Target: Cytoplasmic protein, MQTFLPYPDFAATARVLDRRRLGKQRVEALQVLRALTVPGHGWRRHPAVRMWAGYEEALTRYGLTMCEYWTAQGRADTCAGKLVADLAGALGITTVRDQDALAAAHELPPWFGDEAFHRSHRSALVRKDPEHYRPVFPDVPDDLPYVWPSSDRPQLTDPDRSPEDIEPPVRRQSVRRRA
Parent sequence, a 74-residue minibinder: PKEAILTIMRLILSDEDHADYYLDILLELVEPLPGEYRRLARRIKENYQRRDDPEYYEAFLFELNELYRGIEAQ

Predicted structure:
């Protein structure tokens, strides 16, 4: 499970994804949103979920962008309506801002634009379908491990990360006891 | 083996290249459970085998989460 971002641009990403990845990214984005918003969700601790913690609107815009490009290819989509409904039901957000508006509002995740992160995703895509992705990403090796970044915001569906358990930056390693 | 079932189900999503192998192990691990768990696990594998169709992939992910939550609540 992954939200592929070979580029720090949702539309640019959607344009280069092969049909199989584009179709699956709609479904996986919906599962990540549900893991962030539904208490006790099975994937709440998956690193692809944890990196979007507190950025549910940005994740929803990612998913909607994948849905838009999917339907533009003449394919049916049921994920866009579910994404909008789930975001509104969980967070009260009824108008999902585009990527430029989210950037201006500081509502994109802190790892957005990290070259090591985006390069690891380009590498993974070349590994999955070299015929499609080698021409698009000619200078990336096919064997880089995923970079799994951290969010700087709490995740309400992670029982180890309740708002009351998350302290300001001063709580760093000074409390690195077991527990 | 609640923890073994939950661990295998997490591996299905985190180690996708071996998902068929983990799904076979899942079927073995749920064998002593009530029939509803066995039937759900078989349907999960069938939907995964058809995952090139995004609707089957969506059903696979939904049902995998339903099984996970059901086992975790045991």
């Amino acid at each position: 499970m992954q939200t592929f971002l070979p580029y720090p641009d949702f539309a640019a990403t959607a344009r280069v994804l092969d049909r199989r990845r584009l179709g699956k990214q709609r479904v996986e984005a919906l599962q990540v949103l549900r893991a962030l918003t539904v208490p006790g969700h099975g994937w709440r601790r998956h690193p692809a979920v944890r990196m979007w913690a507190g950025y549910e609107e940005a994740l929803t815009r990612y998913g909607l962008t994948m849905c838009e490009y999917w339907t533009a290819q003449g394919r049916a989509d049921t994920c866009a309506g579910k994404l909008v409904a789930d975001l509104a039901g969980a967070l009260g957000i009824t108008t999902v801002r585009d990527q430029d508006a989210l950037a201006a509002a500081h509502e994109l995740p802190p790892w957005f634009g990290d070259e090591a992160f985006h390069r690891s995703h380009r590498s993974a895509l070349v590994r999955k379908d070299p015929e499609h992705y080698r021409p698009v990403f000619p200078d990336v090796p096919d064997d880089l491990p995923y970079v799994w970044p951290s969010s700087d915001r709490p995740q309400l569906t992670d029982p180890d990360r309740s708002p009351e358990d998350i302290e300001p930056p001063v709580r760093r390693q000074s409390v690195r006891r077991r527990a | 083996p609640k923890e073994a079932i939950l661990t295998i189900m997490r591996l299905i999503l985190s180690d996708e290249d071996h998902a068929d192998y983990y799904l076979d192990i899942l079927l073995e691990l749920v064998e002593p459970l009530p029939g509803e768990y066995r039937r759900l696990a078989r349907r999960i594998k069938e939907n995964y085998q058809r995952r090139d169709d995004p609707e089957y992939y969506e059903a696979f992910l939904f049902e995998l989460n339903e099984l996970y939550r059901g086992i975790e609540a045991q």
Every structure and every binding outcome described here was computed, not measured, so whether any of these designs binds in reality is unknown.

The first candidate carried the mutation L64F and was far inferior to the parent sequence by the score. Residue 64 lies on the binder's helix 4, where the parent leucine packed against W43 of the target. Phenylalanine kept that contact, but the contact between the binder's L13 and the target's M1 was lost. The bulkier ring may have fitted less well beside W43. The parent sequence was retained.

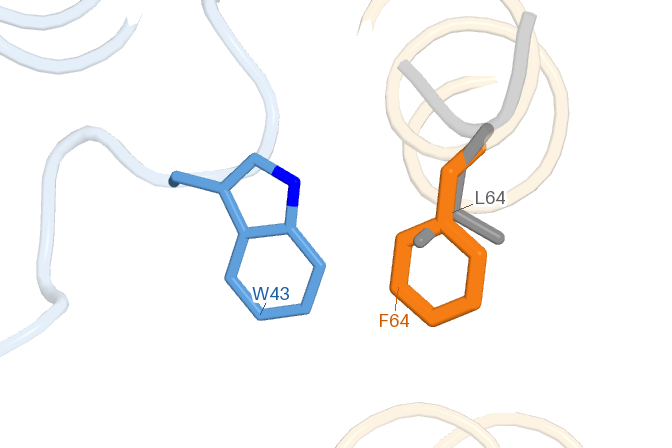
Close-up of L64F, with the old side chain in gray, the new one in orange and the target's W43 in blue. Each close-up shows one of several predicted models, with close polar atoms joined by dashes; the discussion ignores those that don't recur across predictions.

Y68N, also on helix 4, was tested next, and predicted binding was reduced. In the parent sequence, Y68 packed against G42 and W43 of the target. N68 still touched W43 but no longer reached G42, and the L13 contact with M1 was again missing. A likely reason is that asparagine is smaller than tyrosine and has no aromatic ring to lay against the tryptophan. The parent sequence was unchanged.

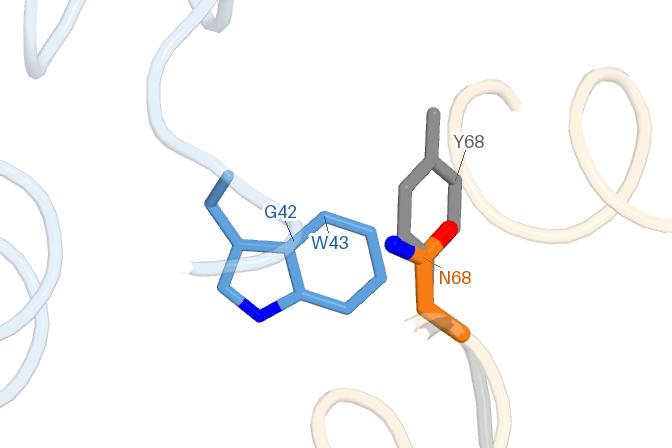
Close-up of Y68N, with the old binder laid onto the new pose and the target's G42 and W43 shown.

The candidate L13A/Y57W/E72R combined a mutation on helix 1 with two on helix 4. Its predicted binding was greatly reduced. A13 kept its backbone H-bond with the target's M1 and its packing on W43, but lost the side-chain packing on M1. W57 preserved all the contacts of Y57, with K24, V27 and E28. At position 72, the parent glutamate had formed a salt bridge with the target's R44; arginine instead sat near R44 with the same charge, while forming an H-bond to the backbone of G40. That charge reversal probably contributed, but the three mutations were not separated. The parent sequence was kept.

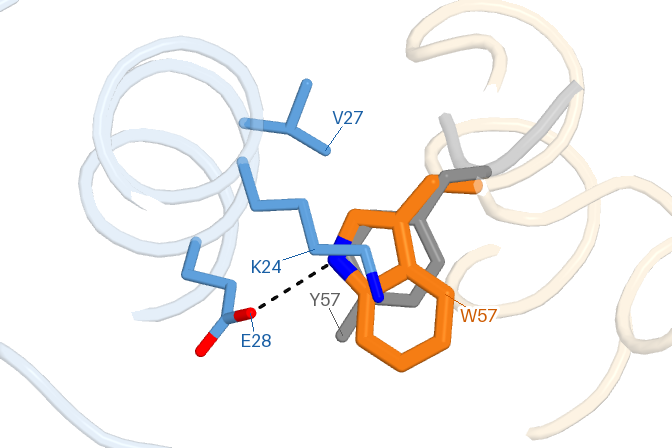
Close-up of Y57W, with the target's K24, V27 and E28 shown.

L13I/L61F was superior to the parent sequence by the score and replaced it. I13 on helix 1 kept both the backbone H-bond with M1 and the packing on M1 and W43. On helix 4, L61 had packed only on the target's Q31, whereas F61 also reached V27 and E28. The binder's D52 gained a salt bridge with K24, although N65 lost its contacts with H41 and W43 in part: the H-bond to the first and the packing on the second. The larger aromatic side chain at position 61 plausibly helped by covering more of the target, but the pair was tested only together.

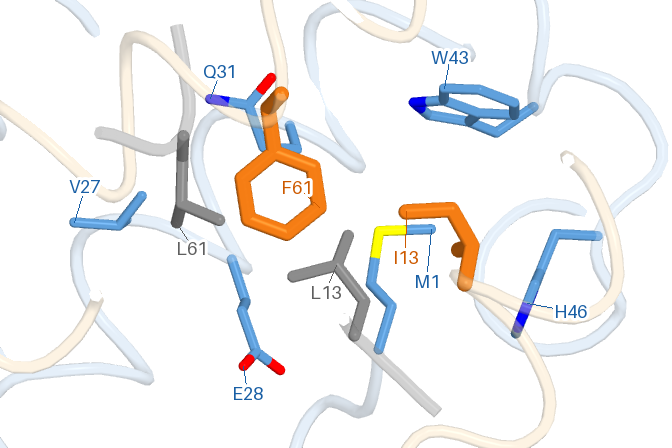
Close-up of L13I and L61F, with the target's M1, V27, E28, Q31, W43 and H46 shown.

With I13 and F61 in the parent sequence, the candidate E16H/D17E/Y57L was inferior by the score. E16, in a loop of the binder, had paired with the target's K128; H16 gave up that salt bridge and formed an H-bond to the backbone of M1. D17, in the same loop, had been only marginally in contact with K128, and E17 had no steady contact. L57 still packed on K24 and V27 but lost both the packing and the H-bond to E28. Leucine has no polar group with which to replace that H-bond, which may explain part of the decline. The parent sequence stayed in place.

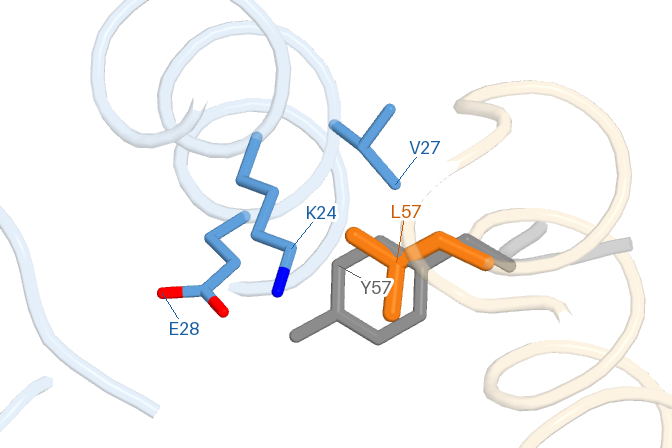
Close-up of Y57L, with the target's K24, V27 and E28 shown.

Y57N tested the same helix 4 position alone, and predicted binding was much reduced. Y57 had packed on K24, V27 and E28 and formed an H-bond to E28. N57 made only slight contact with K24 and V27, and none with E28. The backbone H-bond between the binder's I13 and the target's M1 also disappeared. Asparagine is probably too small to fill the space tyrosine occupied. The mutation was not carried forward.

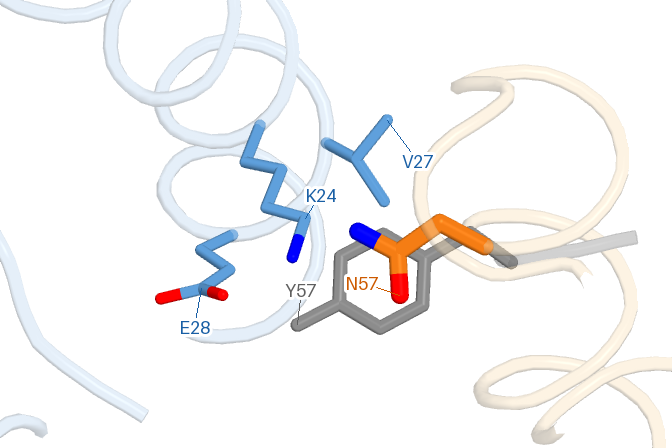
Close-up of Y57N, with the target's K24, V27 and E28 shown.

D52Y/R69A was far inferior to the parent sequence by the score. D52 sits in a binder loop, where it had formed salt bridges with R20 and K24 of the target. Y52 packed on both residues, but uncharged tyrosine cannot form a salt bridge, a probable part of the loss. On helix 4, R69 had lightly touched V38, P39 and G40, and alanine had no steady contact. The salt bridge between the binder's E72 and the target's R44 was also lost, while E16 gained one with K24. The separate effects remain unknown, and the parent sequence was retained.

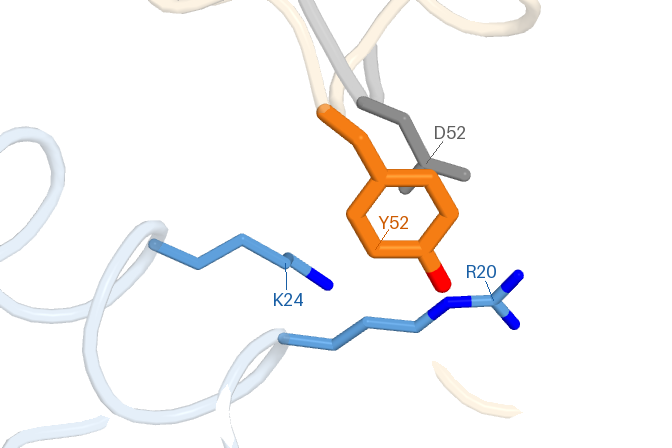
Close-up of D52Y, with the target's R20 and K24 shown.

For D15E, predicted binding was essentially unchanged. Residue 15 is in a binder loop and had no steady contact with the target as either aspartate or glutamate. The mutation also preserved the negative charge, so a neutral result is unsurprising. The parent sequence was not replaced.

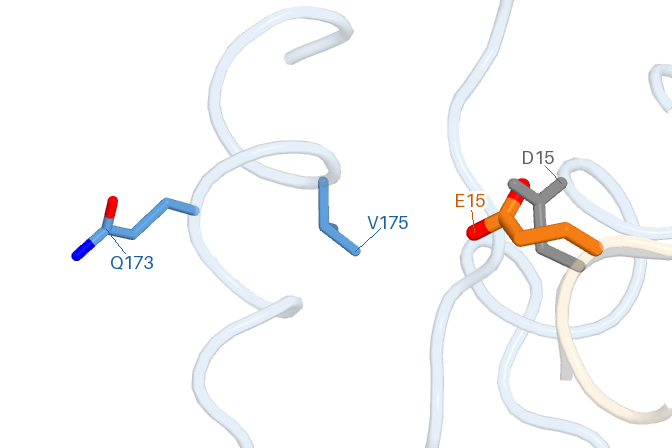
Close-up of D15E, with the target's Q173 and V175 shown.

The candidate E16V/Y57K showed greatly reduced predicted binding. In the parent sequence, E16 formed a salt bridge with K128, though it also lay near the like-charged E28, and Y57 held its contacts with K24, V27 and E28. The model gave no reliable placement for the mutated binder, so its new contacts cannot be interpreted. Valine could not have kept the salt bridge to K128, which may have contributed, but neither mutation can be singled out. The parent sequence was kept.

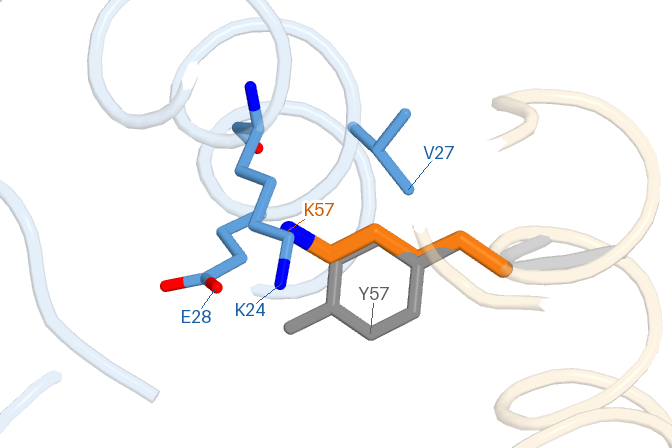
Close-up of Y57K, with the variant laid onto the earlier design's pose and the target's K24, V27 and E28 shown.

I13R, on helix 1, was far inferior by the score. I13 had packed on the target's M1 and W43 while its backbone formed an H-bond with M1. With arginine, no trustworthy binding arrangement was predicted, leaving no contacts to compare. The likely difficulty is a long, charged side chain in place of a compact hydrophobic one. The parent sequence remained as before.

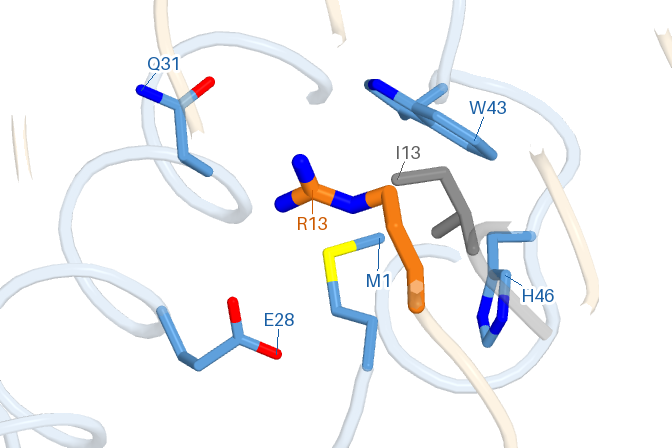
Close-up of I13R, with the target's M1, E28, Q31, W43 and H46 shown.

P54S, on helix 4, was superior to the parent sequence by the score. P54 had made only slight contact with R26 and V27 of the target, whereas S54 formed an H-bond to R26. Serine offers a polar hydroxyl that proline lacks, which probably accounts for at least some of the gain. S54 was carried forward in the new parent sequence.

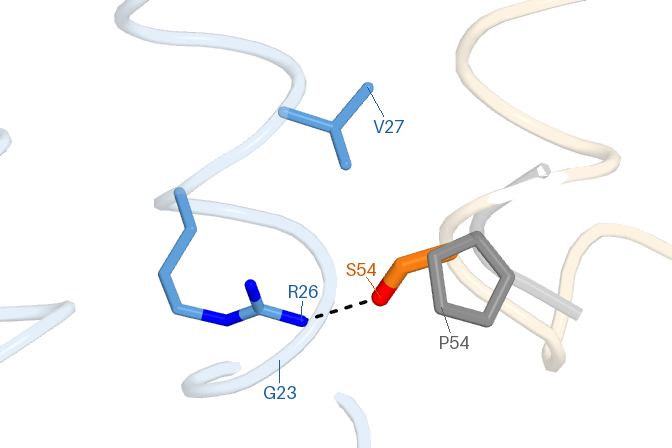
Close-up of P54S, with the target's G23, R26 and V27 shown.

Next came R51M/Y57W/R69F, for which predicted binding was greatly reduced. In the parent sequence, R51 lay in a loop close to the like-charged R20 and K24 of the target, Y57 made its usual contacts, and R69 lightly touched V38, P39 and G40. The candidate had no dependable predicted pose, so the contacts do not explain the result. Removing the like charge at position 51 did not rescue the combination. The parent sequence was unaltered.

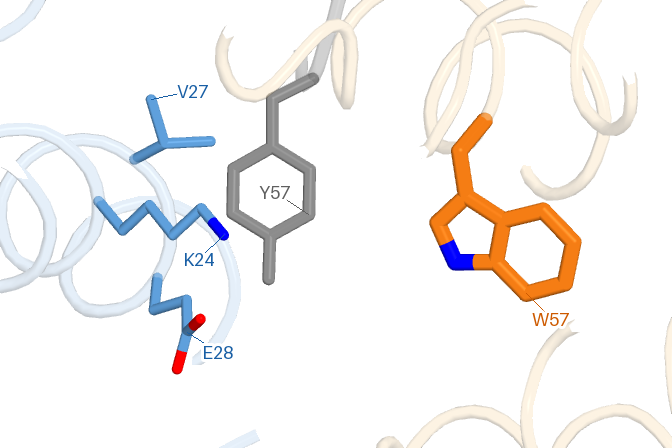
Close-up of Y57W, with the variant laid onto the earlier design's pose and the target's K24, V27 and E28 shown.

D15F returned to the loop position examined with D15E, and the score was again about the same. F15 had no steady contact with the target. Elsewhere, the binder's S14 gained an H-bond to H46 and E58 gained a salt bridge with R34 and packing on K82, but E58 lost its contact with V27 and Y68 its packing on W43. These gains and losses may have offset one another. The mutation was not adopted.

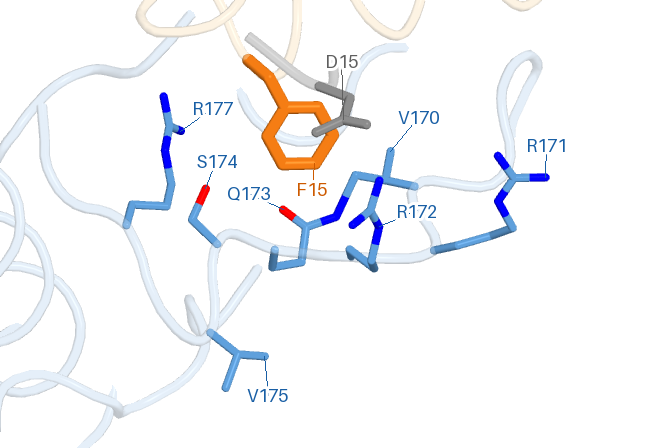
Close-up of D15F, with the target's V170, R171, R172, Q173, S174, V175 and R177 shown.

H18R/E55D likewise left predicted binding practically unaltered. Neither H18, in a loop, nor E55, on helix 4, had steadily touched the target. R18 did not either, and D55 only grazed T78. R51 gained packing on K24 and E58 on K82, with no clear overall benefit. The parent sequence was retained.

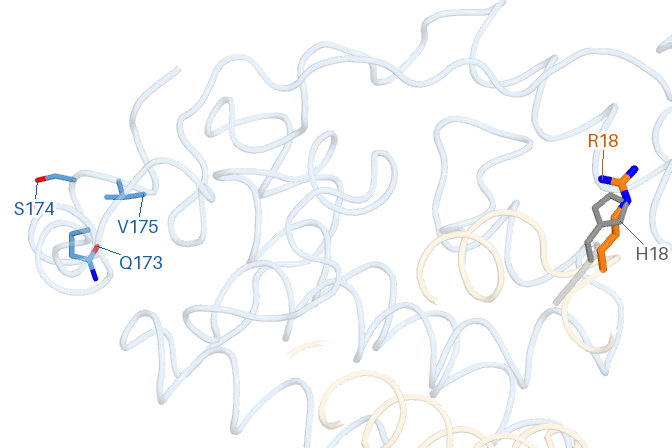
Close-up of H18R, with the target's Q173, S174 and V175 shown.

Y48F/E55D/F62E was superior to the parent sequence by the score and took its place. None of the three parent residues had steady contact with the target. F48, on helix 3, still had none, and D55 again made only slight contact with T78. On helix 4, however, E62 formed a salt bridge with R34, where phenylalanine could not. The binder also shifted: S14 gained an H-bond to H46 and E16 a salt bridge with K24, while D52 lost its salt bridge with K24 and I13 exchanged packing on M1 for packing on H46. The new charge pair is a plausible contributor, but its share was not isolated.

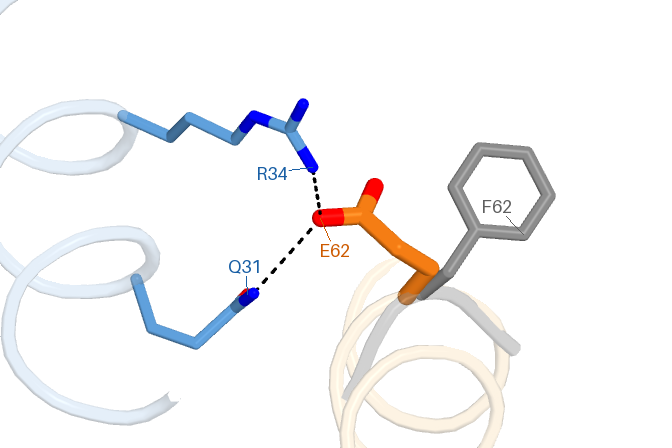
Close-up of F62E, with the target's Q31 and R34 shown.

This candidate was the best overall, with predicted binding far better than that of the starting design. It combines L13I, Y48F, P54S, E55D, L61F and F62E.

Final sequence: PKEAILTIMRLIISDEDHADYYLDILLELVEPLPGEYRRLARRIKENFQRRDDSDYYEAFFEELNELYRGIEAQ

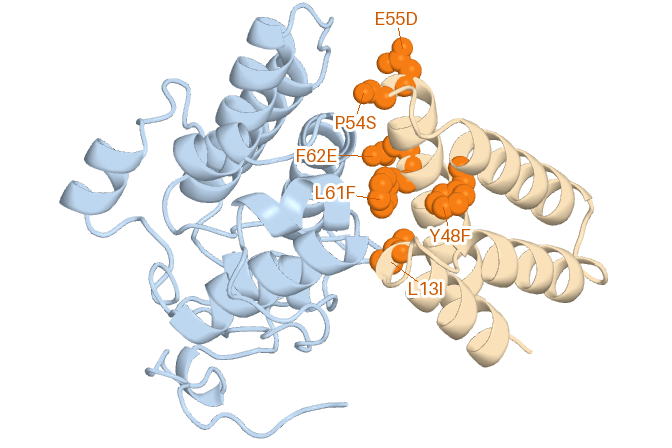
The whole final complex, with the target in pale blue, the binder in pale orange and the side chains that differ from the start as orange spheres.

For this target, the predictions favor a binder that combines a hydrophobic and aromatic core with acidic residues facing the target's many arginines and lysines. Position 57 favors tyrosine, which packs on K24, V27 and E28 and forms an H-bond to E28. Asparagine alone was far worse there, and candidates containing leucine, lysine or tryptophan also declined, although those came with other mutations. Tryptophan kept the contacts in one case, so contacts alone do not explain the preference.

Around W43, the predictions favor leucine at 64 and tyrosine at 68. A compact hydrophobic residue suits position 13, where isoleucine was part of an improved pair and arginine alone was strongly unfavorable. Phenylalanine at 61 is supported by broader contact, though only in that same pair. At position 54, a small polar serine near R26 is favored on its own evidence.

Acidic side chains appear useful at 16, 52, 58, 62 and 72, where they can pair with K24 or K128, R20, R34 or K82, R34, and R44, respectively. Replacing the acids at 16, 52 or 72 accompanied poorer predictions, but always alongside other mutations; position 58 was never varied. Arginine at 69 can form H-bonds to the backbone of P39 and G40, and its replacements occurred only in poorer combinations. Position 15 tolerated both glutamate and phenylalanine, so it offers little leverage. The main things to avoid are charge at position 13, loss of the tyrosines at 57 and 68, and giving up acidic partners to the basic surface.